Design review of a nanobody against a bacterial universal stress protein

The site on this bacterial universal stress protein posed a problem of mixed chemistry. Across its helices, strand and loops, hydrophobic side chains lay among glutamates and glutamines, so a binder had to cover greasy surface without stranding polar groups away from water.

Target sequence: MSFQRILIAVDDDPIAAHAADVGIGLARSLQAQVALVHSIDPSPIFTPESGVEATELALRAAQEGARLMADFRAKLPAESHVLQFIPQGAPGDEIVRAAKEWEADLIVVGSHGRRGLTRTLVGSVAEAVMRKSPCPILVVRAKE

Starting nanobody (VHH): EVQLVESGGGLVQAGGSLRLSCVASGIILSRNLLAWYRQPPGNERDWVATIWDDSTGYADSVKGRFTVSRDNAKNTLYLQMNSLEPEDTATYYCWDNYYVIWGQGTLVTVSS

In silico complex, binder last:
Amino acid sequence: MSFQRILIAVDDDPIAAHAADVGIGLARSLQAQVALVHSIDPSPIFTPESGVEATELALRAAQEGARLMADFRAKLPAESHVLQFIPQGAPGDEIVRAAKEWEADLIVVGSHGRRGLTRTLVGSVAEAVMRKSPCPILVVRAKE
Amino acid sequence: EVQLVESGGGLVQAGGSLRLSCVASGIILSRNLLAWYRQPPGNERDWVATIWDDSTGYADSVKGRFTVSRDNAKNTLYLQMNSLEPEDTATYYCWDNYYVIWGQGTLVTVSS
């Protein structure tokens, strides 16, 4: 059967949360292995003089990411072996990197991210993953 | 297998120094967000220090006394602890954010 290693991008926004629920449900139906990825974007472009501020933002994001991961991990059986990745960098690039490292055969992402819905067909993260993905991708739209 | 192992803990008198090591196997530590945490007896795990892409950050309680560093050739994270106080008594853990893994911890006891 296809899709045995499903990488699910998670984030705190409602579209990403819905995408994760869809991905987890699909993985259960396919009896697939799951990995979760949440990218920390530590590029506060206008704080070059304060490396301390960049480090504090990165740490806060890491702490929030760990809490978020625990919430999504809890949706999967406690005994299951679920890999978790919290990379630091541009979300699209880091999702693709995690997929390559784990040899994912499907990536699940939300259509839009933290900025909410825009006039674009897909948000910048989903677009980057679509362009660079080593495998098929499932883009999940907002729940109506 | 991916693993982090801390060492260097022990009993030390107030005012003394220790250097903790965290050796990684199965991964390369360079450029990951790496941190030290500590868990005082009967308390929650508290953040101590972070190293990320050559930037460092410290909890206010340890600034000026503790220094985090990394030796890429040895795949090892360090915590240099100076001017130790009894309040620094804790189990110290290293953490790799990318793989979301913790070490098993190393106990530091600071006597008055």
């Amino acid at each position: 059967m296809s899709f045995q290693r499903i990488l699910i991008a998670v984030d705190d926004d409602p579209i990403a949360a819905h995408a994760a629920d869809v991905g987890i449900g699909l993985a259960r139906s396919l009896q697939a292995q799951v990995a979760l990825v949440h990218s920390i974007d530590p590029s506060p472009i206008f704080t070059p003089e304060s490396g301390v501020e960049a480090t504090e933002l990165a740490l806060r994001a890491a702490q929030e990411g760990a809490r978020l991961m625990a919430d999504f991990r809890a949706k999967l059986p406690a005994e299951s072996h679920v890999l978790q990745f919290i990379p630091q960098g541009a979300p699209g690039d880091e999702i693709v990197r995690a997929a390559k490292e784990w040899e994912a055969d499907l990536i699940v992402v939300g259509s839009h991210g933290r900025r909410g819905l825009t006039r674009t067909l897909v948000g910048s993260v989903a677009e980057a993953v679509m362009r660079k993905s080593p495998c098929p991708i499932l883009v999940v739209r907002a729940k109506e | 297998e991916v693993q982090l192992v801390e060492s260097g803990g022990g009993l030390v008198q107030a005012g003394g120094s220790l250097r903790l090591s965290c050796v990684a196997s199965g991964i390369i530590l360079s450029r990951n967000l790496l941190a030290w945490y500590r868990q005082p007896p009967g308390n929650e795990r508290d953040w101590v220090a972070t190293i990320w892409d050559d930037s460092t950050g410290y909890a206010d309680s340890v600034k000026g006394r503790f220094t985090v560093s990394r030796d890429n050739a040895k795949n090892t994270l360090y915590l240099q602890m100076n001017s130790l106080e009894p309040e620094d008594t804790a189990t110290y853990y290293c953490w790799d954010n990318y793989y979301v893994i913790w070490g098993q911890g190393t106990l530091v006891t600071v006597s008055s």

All structures and binding changes here came from computer prediction, not laboratory measurement. Residues are numbered sequentially along each chain, not by an antibody scheme. Every mutation was made in the nanobody, on the best design so far, called the template. The first template was the starting sequence, which the model could not place reliably on the target.

Trial 1 made Y98→M in CDR3, and predicted affinity decreased. A flexible thioether replaced an aromatic ring and its hydroxyl, but neither version had a dependable pose, so no particular contact could explain the drop.

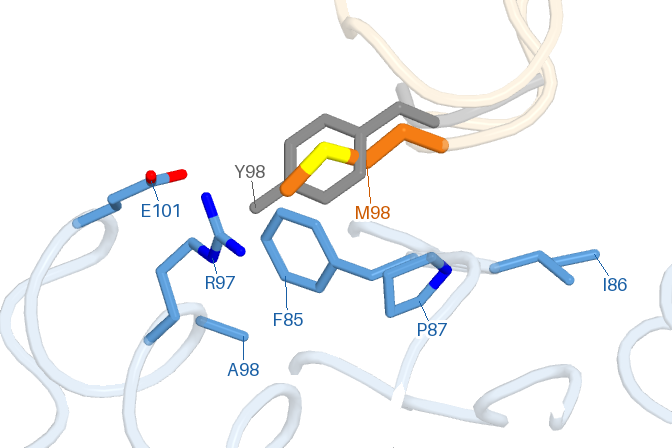
Y98→M near target F85, I86, P87 and E101, with the old side chain in gray, the new one in orange and target residues in blue. These views use one predicted model apiece and draw its polar contacts as dashes; the discussion ignores those that don't recur across predictions.

Trial 2 introduced G57→E in CDR2, leaving computed binding about the same. The added negative charge did not settle the nanobody's placement, and the starting sequence remained the template.

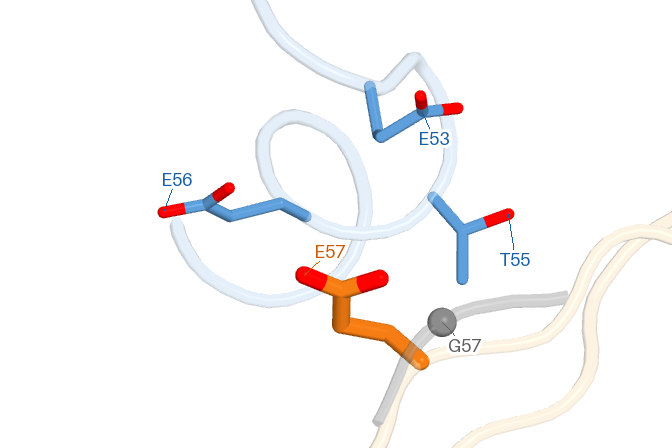
G57→E with target E53, T55 and E56.

In trial 3, Y99→R in CDR3 increased predicted affinity greatly. A credible pose emerged, in which the arginine packed against target F85 and hydrogen-bonded to the backbone of target Q84. Arginine offers a long stem that can lie along a ring and a tip rich in hydrogen-bond donors, a combination that plausibly suited this strand. The mutation was carried forward as the new template.

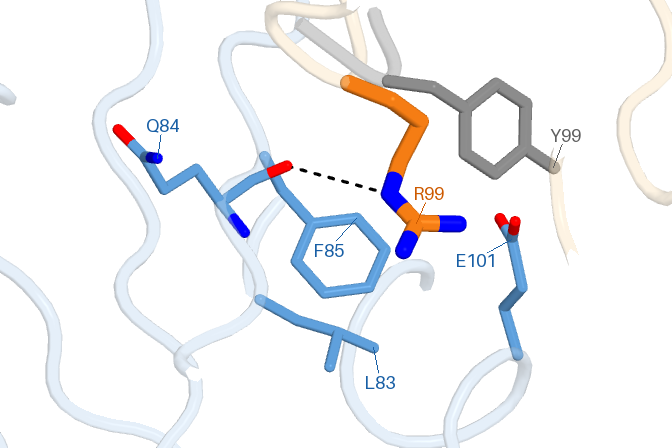
Y99→R with target L83, Q84, F85 and E101.

Trial 4 tested N97→K in CDR3, and computed binding went down sharply. The asparagine had rested against target A62 and formed a hydrogen bond to the backbone of target I86. With lysine, the pose became uncertain. A long, charged side chain was probably hard to accommodate between the helix and that backbone.

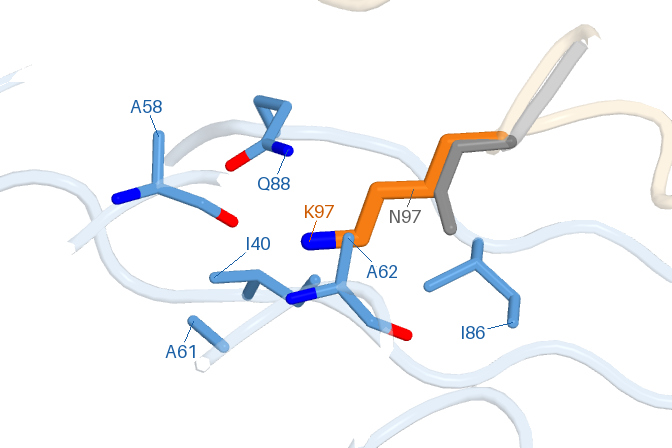
N97→K laid onto the template's pose, with target A58, A62, I86 and Q88.

With Y98→F in trial 5, predicted affinity decreased steeply. In the template, this tyrosine packed against target F85, P87 and E101, shared a backbone-to-backbone hydrogen bond with I86, and made another hydrogen bond to E101. Phenylalanine lacks only the hydroxyl, yet the model could no longer place the nanobody with confidence. This suggested that the hydroxyl's likely bond to E101 was an important anchor.

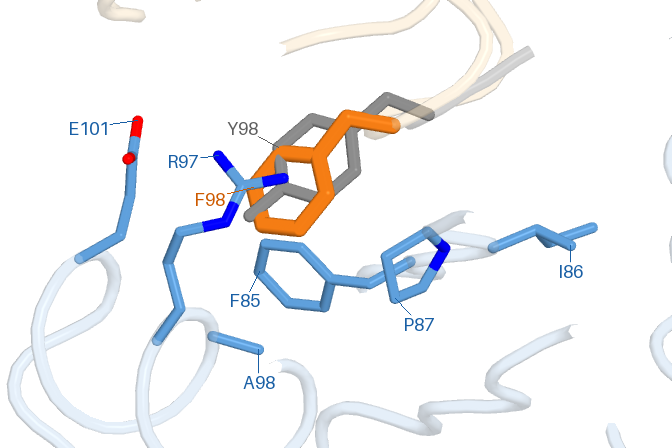
Y98→F with target F85, I86, P87 and E101.

Trial 6 shortened the neighbouring CDR3 residue with R99→S, and computed binding fell a long way. No reliable pose remained. Serine can donate a hydrogen bond, but it was probably too short to reproduce arginine's reach to the target Q84 backbone or its coverage of F85.

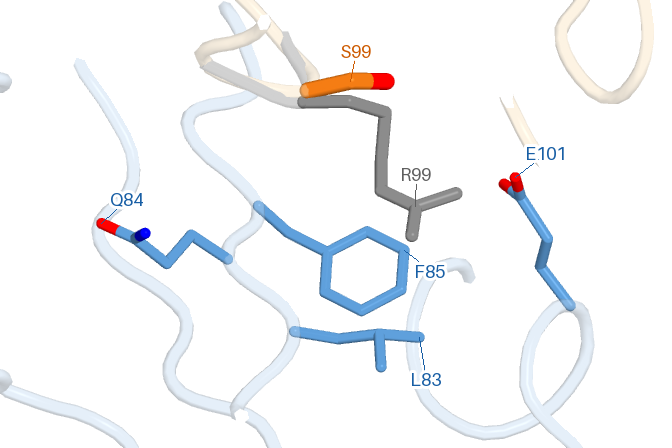
R99→S laid onto the template's pose, with target L83, Q84 and F85.

Y98→S, in trial 7, brought a large decrease in predicted affinity and left the placement unresolved. Serine kept a hydroxyl but removed the ring that had met target F85 and P87. Taken with the phenylalanine result, this implied that the position needed both the ring and a hydroxyl held far enough out to reach target E101.

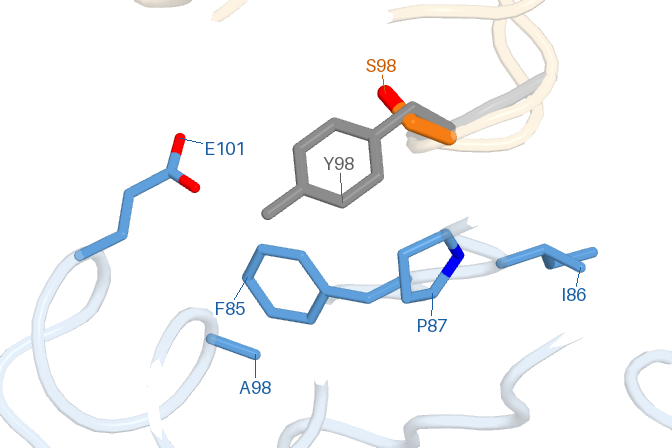
Y98→S with target F85, I86, P87 and E101.

Trial 8 tried R99→M, and computed binding went far down, again without a trustworthy pose. Methionine preserved much of the length that might cover target F85, but its side chain had no donor for the Q84 backbone. Since tyrosine and serine had also fared poorly here, arginine's combination of flexible reach and a charged, donor-rich tip seemed to matter.

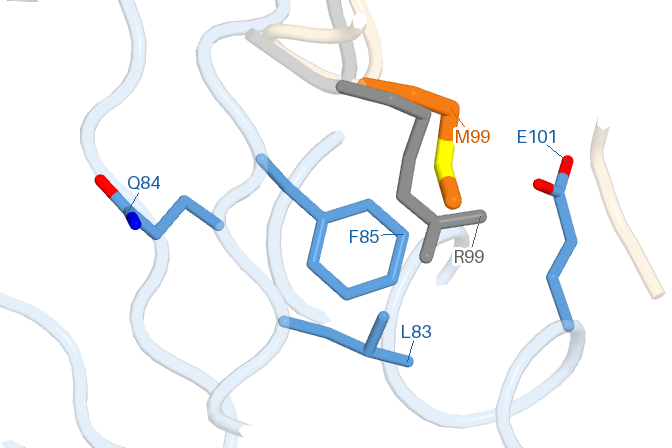
R99→M with target L83, Q84 and F85.

Trial 9 moved to CDR1 with L33→K, which lowered predicted affinity greatly. The leucine had sat against target A58, L59 and A62, a nonpolar patch on the helix. Those side chains offered nothing to compensate a buried charge, which may be why the lysine variant could not be placed reliably.

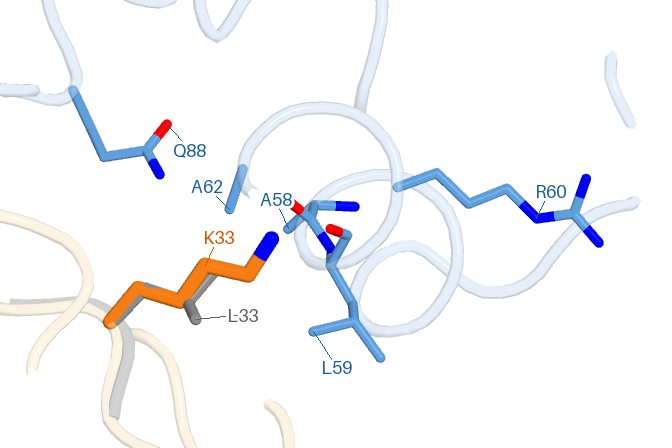
L33→K laid onto the template's pose, with target A58, L59 and A62.

In trial 10, T50→N in CDR2 made computed binding go down. The threonine had packed against target T55, whereas asparagine only grazed T55 and L59. Exchanging a branched, methyl-bearing side chain for a more polar amide apparently loosened the fit. The Y99→R design stayed the template.

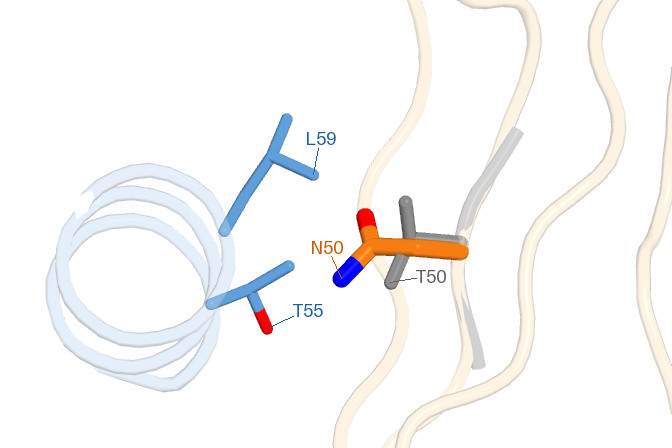
T50→N with target T55 and L59.

Trial 11 made N97→T in CDR3, and predicted affinity increased by a wide margin. Threonine kept the contact with target A62 but gave up asparagine's hydrogen bond to the I86 backbone. Elsewhere, nanobody A35 and W95 gained packing against target L59, and nanobody W47 against target E56. Meanwhile, nanobody L33 left target A62, and a backbone hydrogen bond from nanobody T56 to target T55 disappeared. The compact threonine may have let the nanobody seat differently on the helix, with broader packing outweighing the lost hydrogen bonds. That reading also fitted the poor result with the longer lysine. This design, carrying both Y99→R and N97→T, became the template.

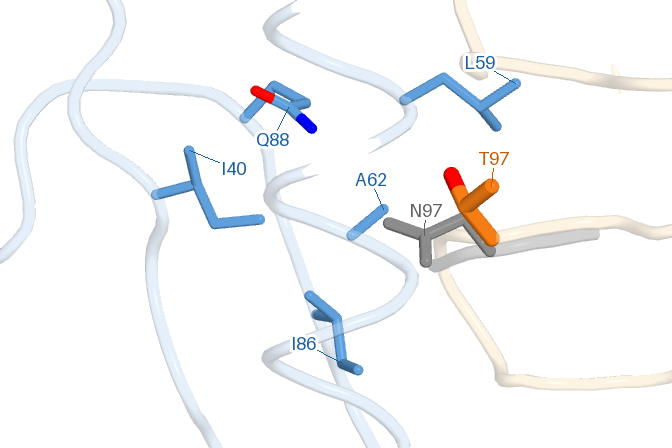
N97→T with target L59, A62, I86 and Q88.

Trial 12 applied Y98→A to that template, and computed binding dropped heavily. The tyrosine had still packed against target F85 and P87 and hydrogen-bonded to I86 and E101. Alanine could in principle retain the backbone bond to I86, but the pose became unreliable, suggesting that this bond was not enough without the ring and hydroxyl.

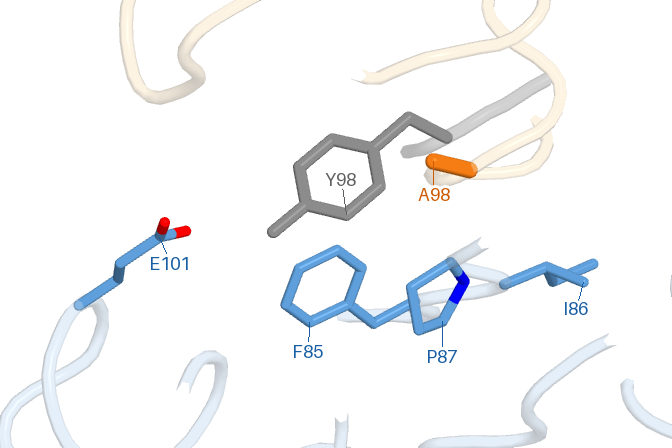
Y98→A with target F85, I86, P87 and E101.

For L33→Y in trial 13, the result was a large decrease in predicted affinity. In the current template, this CDR1 leucine lay against target A58 and Q88. Tyrosine gave no dependable pose, perhaps because its rigid ring and added hydroxyl did not fit the space between them.

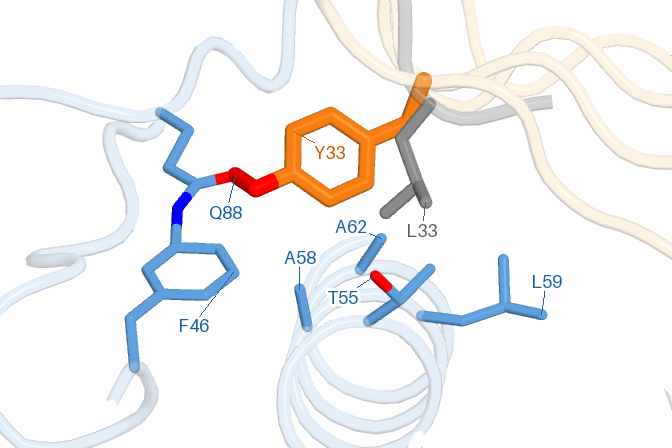
L33→Y with target F46, A58, L59 and Q88.

Trial 14 used L33→F, and computed binding went down markedly, with the placement again in doubt. Phenylalanine is hydrophobic and has no hydroxyl, so polarity alone could not account for the losses at this position. The space beside target A58 and Q88 appeared to suit leucine's smaller, branched shape.

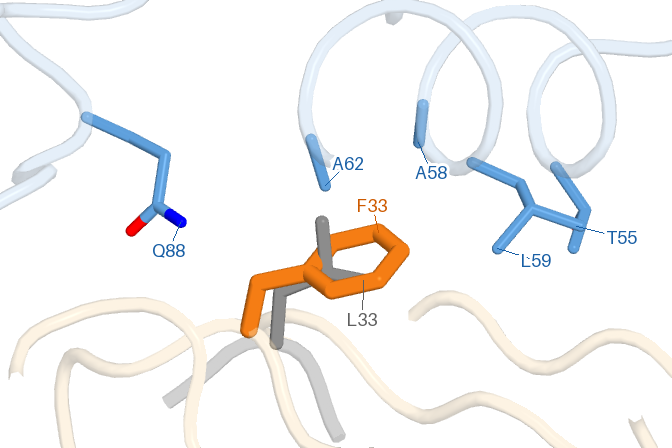
L33→F with target A58, L59, A62 and Q88.

Trial 15 substituted L33→Q, and predicted affinity fell sharply. Glutamine is close to leucine in size and might have paired with target Q88, but no convincing pose emerged. Together, the lysine, aromatic and glutamine variants pointed to a need for both nonpolar character and the appropriate shape.

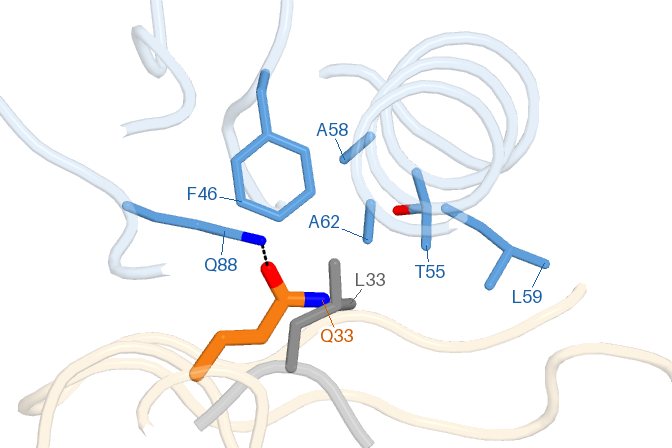
L33→Q with target A58, L59, A62 and Q88.

The best design overall was that of trial 11, which carried Y99→R and N97→T. It had a confidently modelled interface and far higher predicted affinity than the start.

Final nanobody: EVQLVESGGGLVQAGGSLRLSCVASGIILSRNLLAWYRQPPGNERDWVATIWDDSTGYADSVKGRFTVSRDNAKNTLYLQMNSLEPEDTATYYCWDTYRVIWGQGTLVTVSS

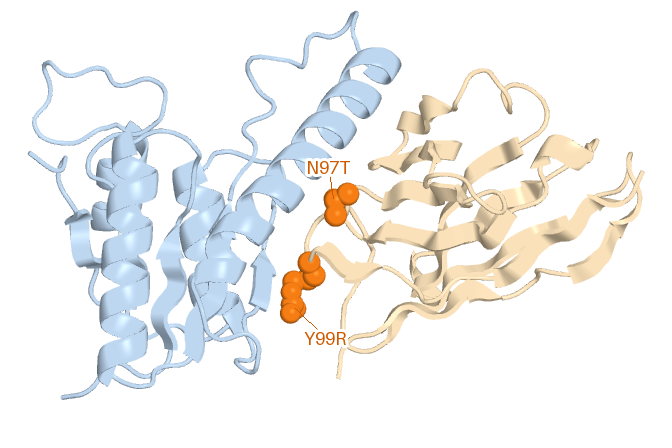
The whole final complex, with the target in pale blue, the nanobody in pale orange and the mutated side chains, T97 and R99, as orange spheres.

The predictions favored a binder that gripped the target's strand region with CDR3 while covering the adjacent helix. On the strand side, they favored tyrosine at nanobody position 98, with its ring against target F85 and P87, its backbone paired with I86 and its hydroxyl available to E101. Position 99 did best as arginine, lying along target L83 and F85 and bonding to the Q84 backbone. Nanobody V100 added packing against target Q84 and I86.

On the helix side, they favored compact threonines at nanobody position 97, against target A62, and position 50, against T55 and L59, with leucine at position 33 against A58 and Q88. Nanobody A35, W47 and W95 also covered target L59, W52 met target F46, A58 and Q88, and Y37 hydrogen-bonded to target Q63. These supporting residues, like V100, were never mutated, so their individual importance remained untested.

The predictions argued against lysine at nanobody positions 33 and 97, aromatic rings or glutamine at 33, and asparagine at 50. They also disfavored removing the ring or hydroxyl of Y98, or trading R99 for a short or uncharged side chain. Near the helix, close packing appeared to be worth more than keeping every hydrogen bond.